A binder for the extradiol ring-cleavage dioxygenase LigAB LigA subunit domain-containing protein, from bacteria, faces a chemically mixed surface. The site is largely helical, and its aliphatic side chains lie among charged residues and exposed backbone. Covering the nonpolar parts releases water favorably, but any polar group buried along with them needs a new partner.

Target sequence: MSNIFHDFDRPDSNPSMKEKEYSRILTAAVISEKFRKLLLSDPEMAVRMGFGGEAFHLDHADTHRLASIRATSLADFARQMNNTGAMVGIPCTAAD

The starting design is a helical minibinder of 84 residues: SLKRELRRQGRMLKKAEKLFAKSLDLLQAFLIIVNHLYSATKKEIAAGGPGGIENMLFRINLRRLKRMIKRTEKYIAEAKAAAQ

Co-folded model of the target and the binder:
């Protein structure tokens, strides 16, 4: 069992860890207008700076994916994260 | 630890919930967040199997998230009604 996994790249985190990190980023943006404005204007910088003295744990691919998002509101940013596969969720109420 | 992580998540979500009554955009973003966390928590419960302390902690968090979803949906409906 372990020898098989030794030959593969280990995921940097399980799917729930990435989902938790995306949720932490969005929650920080709800709490802090300053962080929200940075996230909407420069998502890569926002991720690198962290929030509340804690870093966000995303790999380079995920950070780059967030950096490509161009949104004018937090809900729009969150919808784009969900639609581009960066985050998995149920966006039905947001699409309403 | 998992327990500490879930407590911190709950505190941040509760703070966010108190702050966003002011904006439909923030309410909609928050609903996306808690729905996402609800789905992720269900996946953890399914992957972890029955029993165990971690699975119990995830089930407690699932109930918290469901309550937040219901409250947020209510607030969104009220904000939309007030805007019309």
């Amino acid at each position: 069992m372990s020898n098989i996994f030794h030959d593969f790249d280990r995921p940097d985190s399980n799917p729930s860890m990435k989902e938790k990190e995306y949720s932490r980023i969005l929650t920080a943006a709800v709490i802090s207008e300053k962080f929200r404005k940075l996230l909407l204007s420069d998502p890569e910088m926002a991720v690198r700076m962290g929030f509340g003295g804690e870093a966000f744990h995303l790999d380079h691919a995920d950070t780059h994916r967030l950096a490509s998002i161009r949104a004018t509101s937090l809900a729009d940013f969150a919808r784009q994260m969900n639609n581009t596969g960066a985050m998995v969720g149920i966006p039905c109420t947001a699409a309403d | 630890s998992l327990k500490r992580e879930l407590r911190r998540q709950g505190r941040m979500l509760k703070k966010a919930e108190k702050l966003f009554a002011k904006s439909l955009d923030l309410l909609q973003a928050f609903l996306i967040i808690v729905n996402h966390l609800y789905s992720a928590t269900k996946k953890e419960i399914a992957a972890g199997g029955p029993g165990g302390i971690e699975n119990m902690l995830f089930r407690i968090n699932l109930r918290r998230l469901k309550r937040m979803i219901k409250r947020t949906e209510k607030y969104i409906a009220e904000a939309k009604a007030a805007a019309q």

All structures and binding outcomes here are computed predictions, with no measured affinity to support them. Each design is made from, and compared with, the best so far, called the baseline. At the start, binder helix 1 lies over target V30 and I31, while helix 2 runs from target S73 and L74 toward S16 and E19.

The edit M12Q, in helix 1, makes the design less likely to bind, by the model. Binder M12 rests against target T27, I31 and F51, whereas the glutamine variant cannot be placed on the target with confidence. Glutamine is similar in length, so the probable cost is bringing a polar amide to a mostly nonpolar patch. Methionine stays.

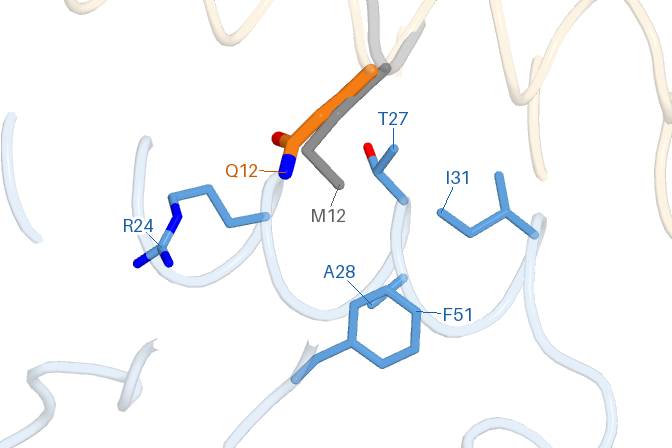
Binder edit M12Q, with the old side chain in gray, the new one in orange, and target R24, T27, A28, I31 and F51 in blue. Each close-up shows one of several predicted models, with close polar atoms joined by dashes; only those that persist from model to model count as bonds in the text.

With H36L, in helix 2, the model finds binding far more likely. The histidine touches target E19 and M87 and hydrogen-bonds to the E19 backbone; the leucine nestles against target E19, Y22 and S23. Nearby, binder I33 gains target T27, binder L37 gains target K20, and binder S39 forms a hydrogen bond to target E19, although binder A29 loses target A75. A nonpolar side chain appears to seat this helix better, outweighing the lost hydrogen bond. This design becomes the baseline.

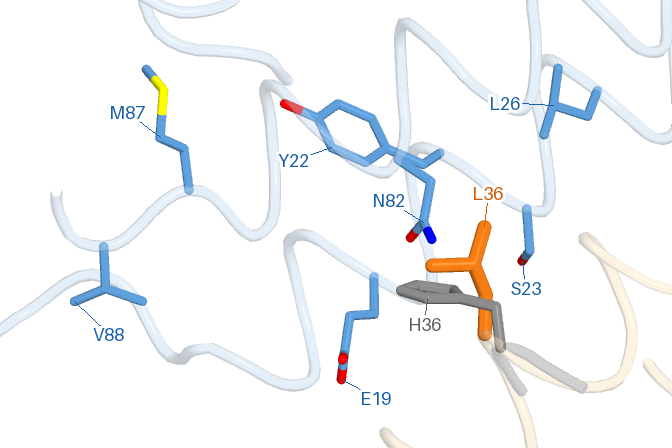
Binder edit H36L among target E19, Y22, S23, L26 and M87.

R8A, in helix 1, leaves the predicted chance of binding about the same. The arginine forms a salt bridge with target E54 but also lies near the positive target R24, and alanine makes no lasting contact. Removing an attraction and a repulsion together may amount to an even trade. The baseline keeps R8.

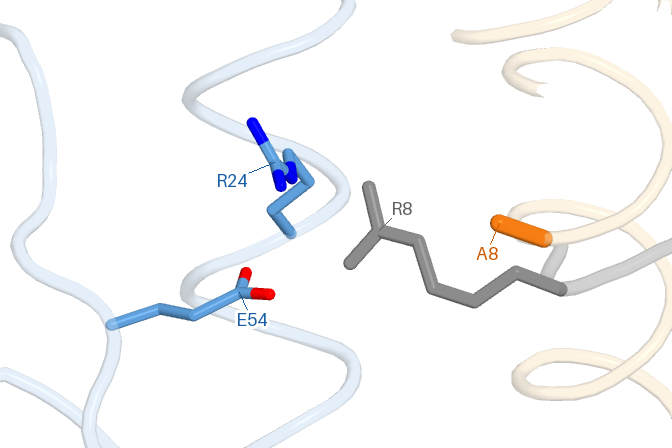
Binder edit R8A beside target R24 and E54.

A design carrying L26F, in helix 2, is about as likely to bind as the baseline, by the model. Both side chains lean on target R36, while binder D25 loses its packing against target S73. Either an aliphatic or an aromatic group can lie along an arginine, and the ring seems to add nothing. Leucine is retained.

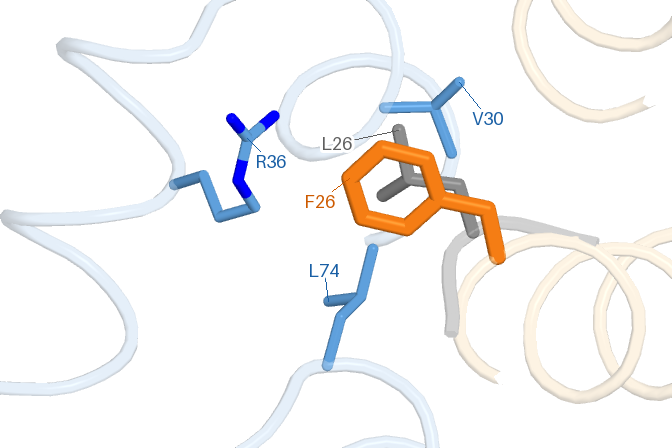
Binder edit L26F with target V30, R36 and L74.

Together, F20E in helix 1 and D25R in helix 2 make predicted binding far less likely. In the baseline, binder F20 only grazes target V30, while binder D25 hydrogen-bonds to target S73 and the backbone of L74 and A75. The variant has no reliable placement. Aspartate suits the free backbone NH groups at the start of a target helix, and an arginine side chain cannot accept their hydrogen bonds. A glutamate near target V30 could also be costly, so the blame cannot be assigned. Neither edit is kept.

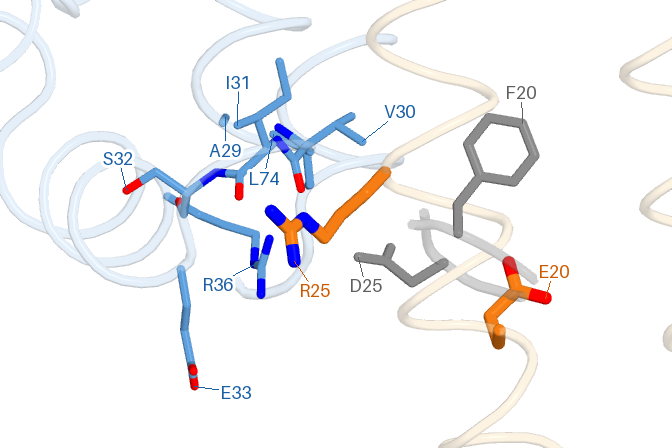
Binder edits D25R and F20E, with the variant laid onto the earlier design's pose, near target V30, I31, R36 and L74.

The pair G48V in helix 2 and F58L in helix 3 gives a design that is more likely to bind, by the model. Neither position holds a steady contact with the target before or after, so the contacts do not explain the gain. An effect on the binder's own fold is possible, though neither edit can be credited alone. Both pass into the new baseline.

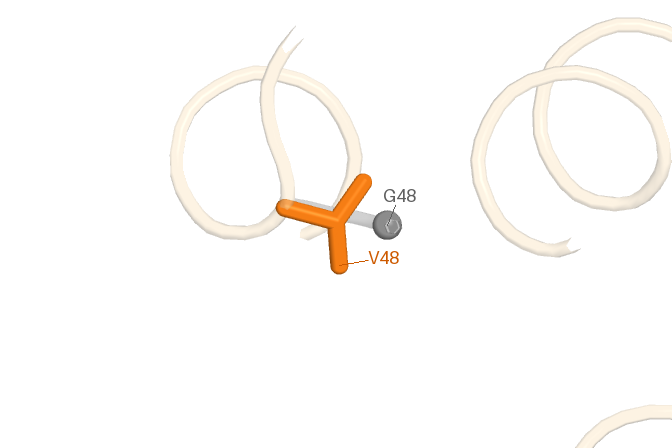
Binder edit G48V, with no target residue close enough to be drawn.

After L26G, the model rates binding far less likely. Glycine gives up the leucine's contact with target R36, and neighboring binder D25 loses its packing on target S73 and L74 and its hydrogen bond to the L74 backbone. New contacts from binder F20 and A29 do not compensate. Since leucine and phenylalanine both serve here, the position probably needs bulk, and glycine's flexibility may also loosen the start of helix 2. The baseline stands.

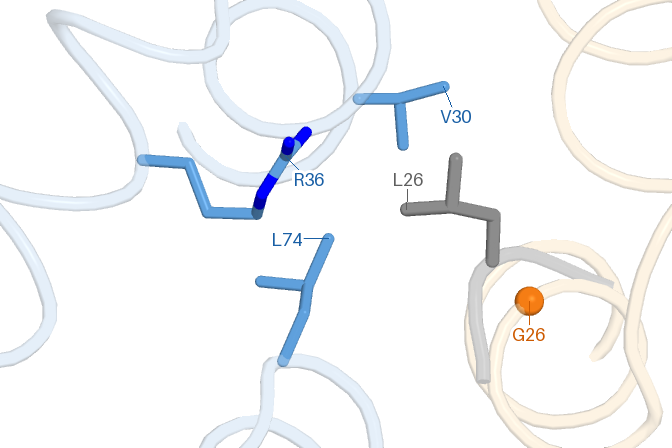
Binder edit L26G with target V30, R36 and L74.

F20A raises the modelled likelihood of binding. In this baseline the phenylalanine has no persistent target contact, and the alanine just brushes target V30. Binder A16 gains contact with target I31, while binder D25 loses packing on target S73 and L74 but keeps its hydrogen bonds. Removing a large, unengaged ring may let helix 1 settle more comfortably. The edit is carried forward.

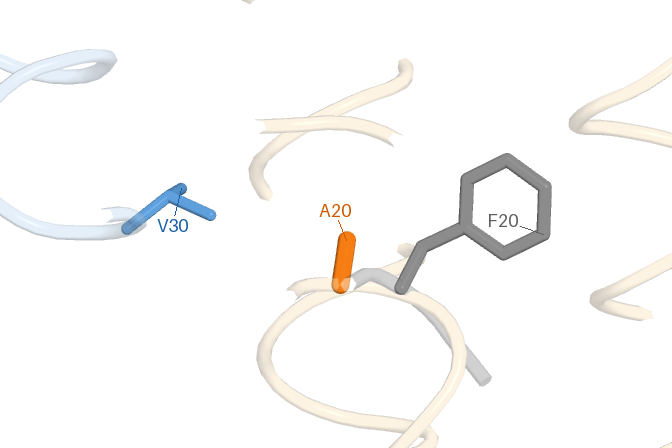
Binder edit F20A near target V30.

L19Y, in helix 1, makes binding neither more nor less likely, by the model. Leucine touches target I31, and tyrosine reaches V30 as well; meanwhile binder M12 exchanges target I31 for T27. The patch seems to accommodate the ring by redistributing contacts, with no net benefit. L19 remains.

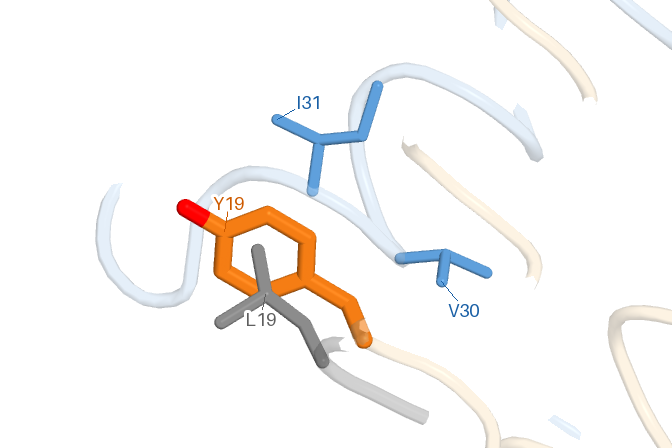
Binder edit L19Y beside target V30 and I31.

With N35L, in helix 2, the prediction is essentially unchanged. Asparagine skims target T93, whereas leucine lies against target I90. Binder S39 also meets target I90, and binder Q28 hydrogen-bonds to target R79. Extra contact with the target's C-terminal stretch apparently counts for little, and the edit is set aside.

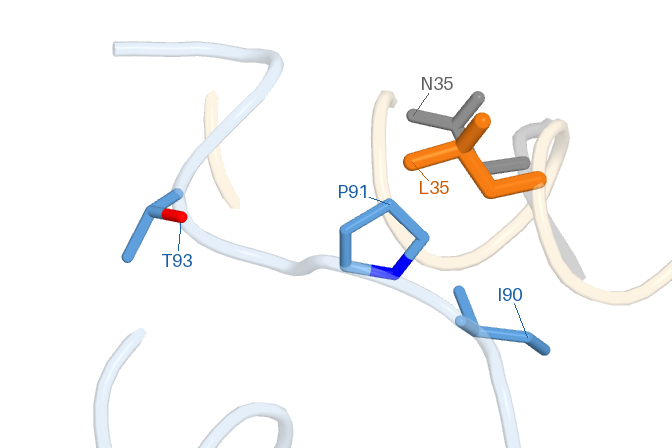
Binder edit N35L with target I90, P91 and T93.

The D25N design is about as likely to bind as the baseline, by the model. Asparagine preserves the hydrogen bonds to target S73 and the L74 backbone, losing the one to the A75 backbone. This suggests that a short side chain able to accept hydrogen bonds matters more here than a negative charge. The baseline keeps aspartate.

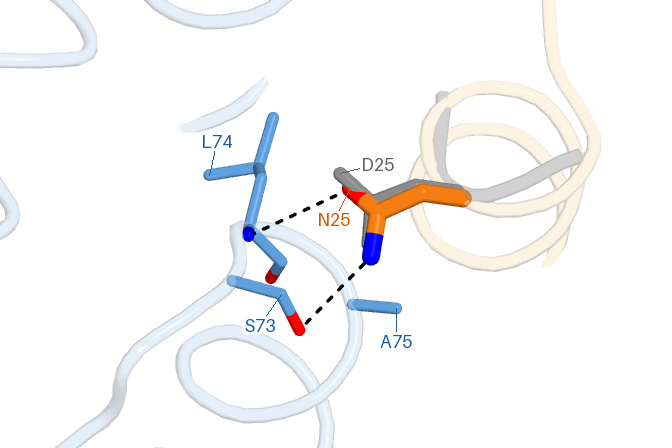
Binder edit D25N at target S73, L74 and A75.

Combining M12Q with A29I, in helix 2, lowers the predicted likelihood of binding. Where methionine packs against target I31, glutamine makes only glancing contact with T27 and I31. Isoleucine adds target V30 and A75 to the alanine's contact with L74, but binder D25 loses its hydrogen bonds to target S73 and L74, and binder A16 loses target I31. The added bulk may displace these neighbors, yet M12Q is already unfavorable alone in the starting design, so the share of A29I is uncertain. Both edits are dropped.

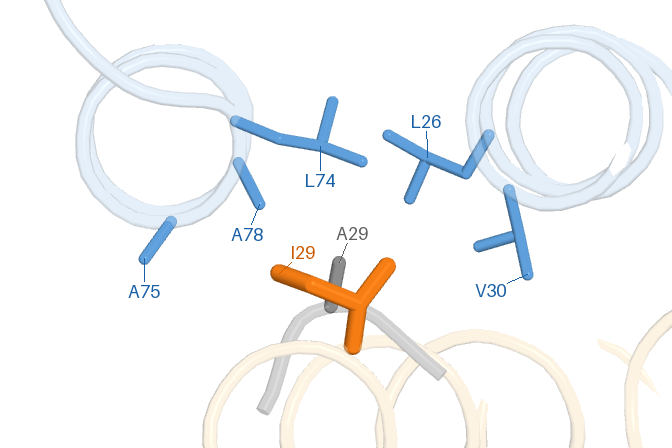
Binder edit A29I among target L26, V30, L74, A75 and A78.

S39K, in helix 2, has no appreciable effect on modelled binding. The serine's hydrogen bond to target E19 gives way to faint lysine contacts with target E19 and V88, and binder E44 loses its packing on target K20. No salt bridge forms despite the opposite charge nearby, and the serine's bond appears dispensable. The baseline is unchanged.

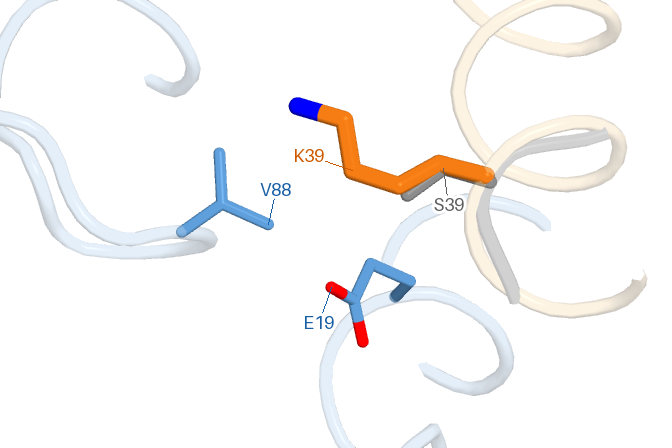
Binder edit S39K near target E19 and V88.

A design with A16Y in helix 1 and L36Q in helix 2 is far less likely to bind, by the model. In the baseline, binder A16 fits against target V30 and I31, and binder L36 against target E19, Y22 and S23; the variant yields no trustworthy bound arrangement. Tyrosine may crowd the first site, and glutamine may forfeit nonpolar packing at the second, where polar histidine also fares worse than leucine. The effects cannot be separated, and neither edit is adopted.

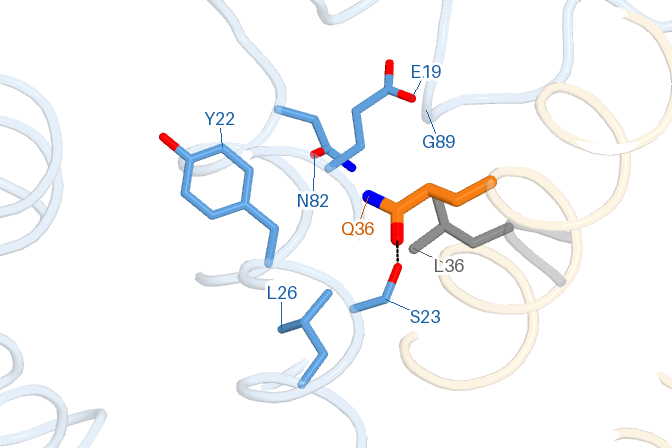
Binder edit L36Q among target E19, Y22, S23, L26 and N82.

A40R and E44P, both in helix 2, leave the design less likely to bind in the prediction. Binder A40 sits on target S16 and E19, with a backbone hydrogen bond to E19; arginine bonds to the S16 backbone but brings its charge close to target K20. Binder E44 forms a salt bridge with that lysine, while proline makes no stable contact. The binder shifts, and its L36, L37 and S39 lose contacts with target Y22, K20 and E19, respectively. Charge repulsion, the lost salt bridge and proline's distortion of a helix could each contribute. The pair is discarded.

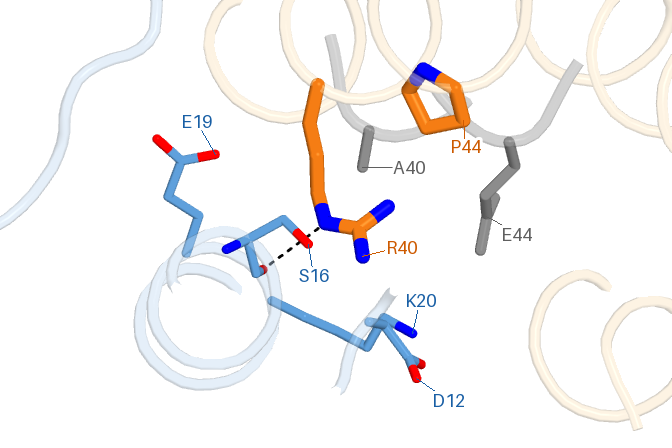
Binder edits A40R and E44P with target D12, S16, E19 and K20.

For A20V, the model puts the chance of binding level with the baseline. Valine makes fuller contact with target V30 than alanine does, and binder Q28 gains a hydrogen bond to target R79, but binder A16 loses target I31. Either small nonpolar residue seems acceptable, and alanine stays.

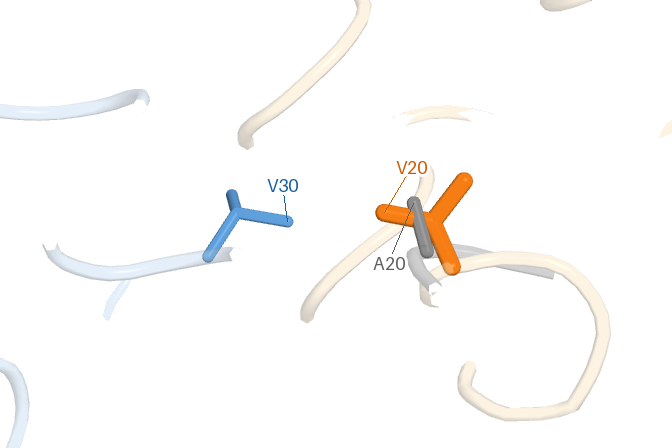
Binder edit A20V near target V30.

A29F makes the design far less likely to bind, by the model. Alanine touches only target L74, whereas phenylalanine also reaches target L26, V30 and A78. Binder L19 and A40 gain contacts too, but binder D25 loses its hydrogen bonds to target S73 and the backbone of L74 and A75. As in the design containing A29I, bulk here appears to pry the aspartate from its partners, a loss that broader packing does not repay. The edit is rejected.

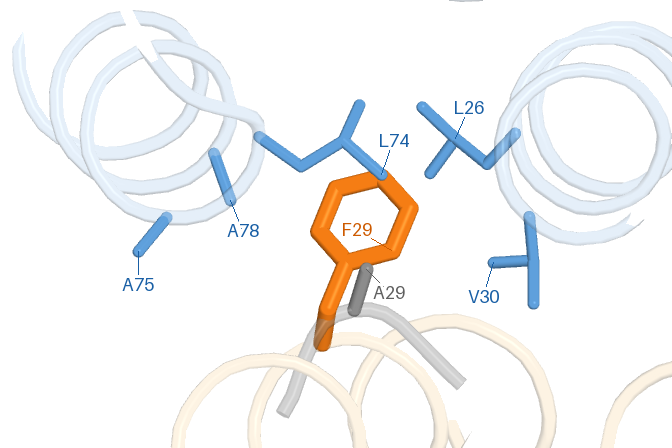
Binder edit A29F among target L26, V30, L74, A75 and A78.

The best design of the series carries F20A, H36L, G48V and F58L. By the model it is far more likely to bind than the start, and its interface is predicted with confidence.

Its sequence is: SLKRELRRQGRMLKKAEKLAAKSLDLLQAFLIIVNLLYSATKKEIAAVGPGGIENMLLRINLRRLKRMIKRTEKYIAEAKAAAQ

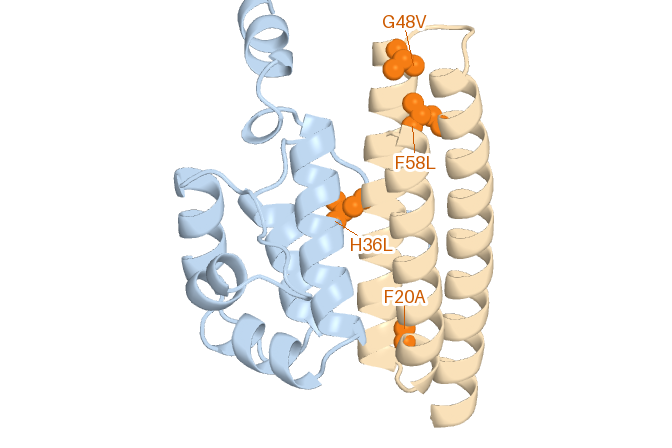
The whole final complex, with the target in pale blue, the binder in pale orange, and side chains that differ from the start as orange spheres.

Against this target, the predictions favor a closely seated helix 2 with a nonpolar middle and polar contacts at both ends. The clearest preference is for leucine at binder position 36, against target E19, Y22 and S23, with binder I32, I33 and L37 continuing that face. At one end, binder position 25 suits a short hydrogen-bond acceptor, aspartate or asparagine, facing target S73 and the adjoining backbone. Beside it, binder position 26 needs a substantial side chain such as leucine or phenylalanine, and position 29 does best as alanine. At the other end, binder A40 lies close to the target, and binder K43 and E44 pair with target E19 and K20, although none of these is tested alone.

On helix 1, the favored designs cover target V30 and I31 with binder M12, A16 and L19, and keep a small nonpolar residue at position 20. Away from the interface, binder V48 and L58 are favored as a pair. The predictions argue against glutamine at binder position 12, glycine at 26 and a large ring at 29, and against the combinations F20E with D25R, A16Y with L36Q, and A40R with E44P. They give little reason to add contact for its own sake, least of all where it costs the hydrogen bonds of binder position 25.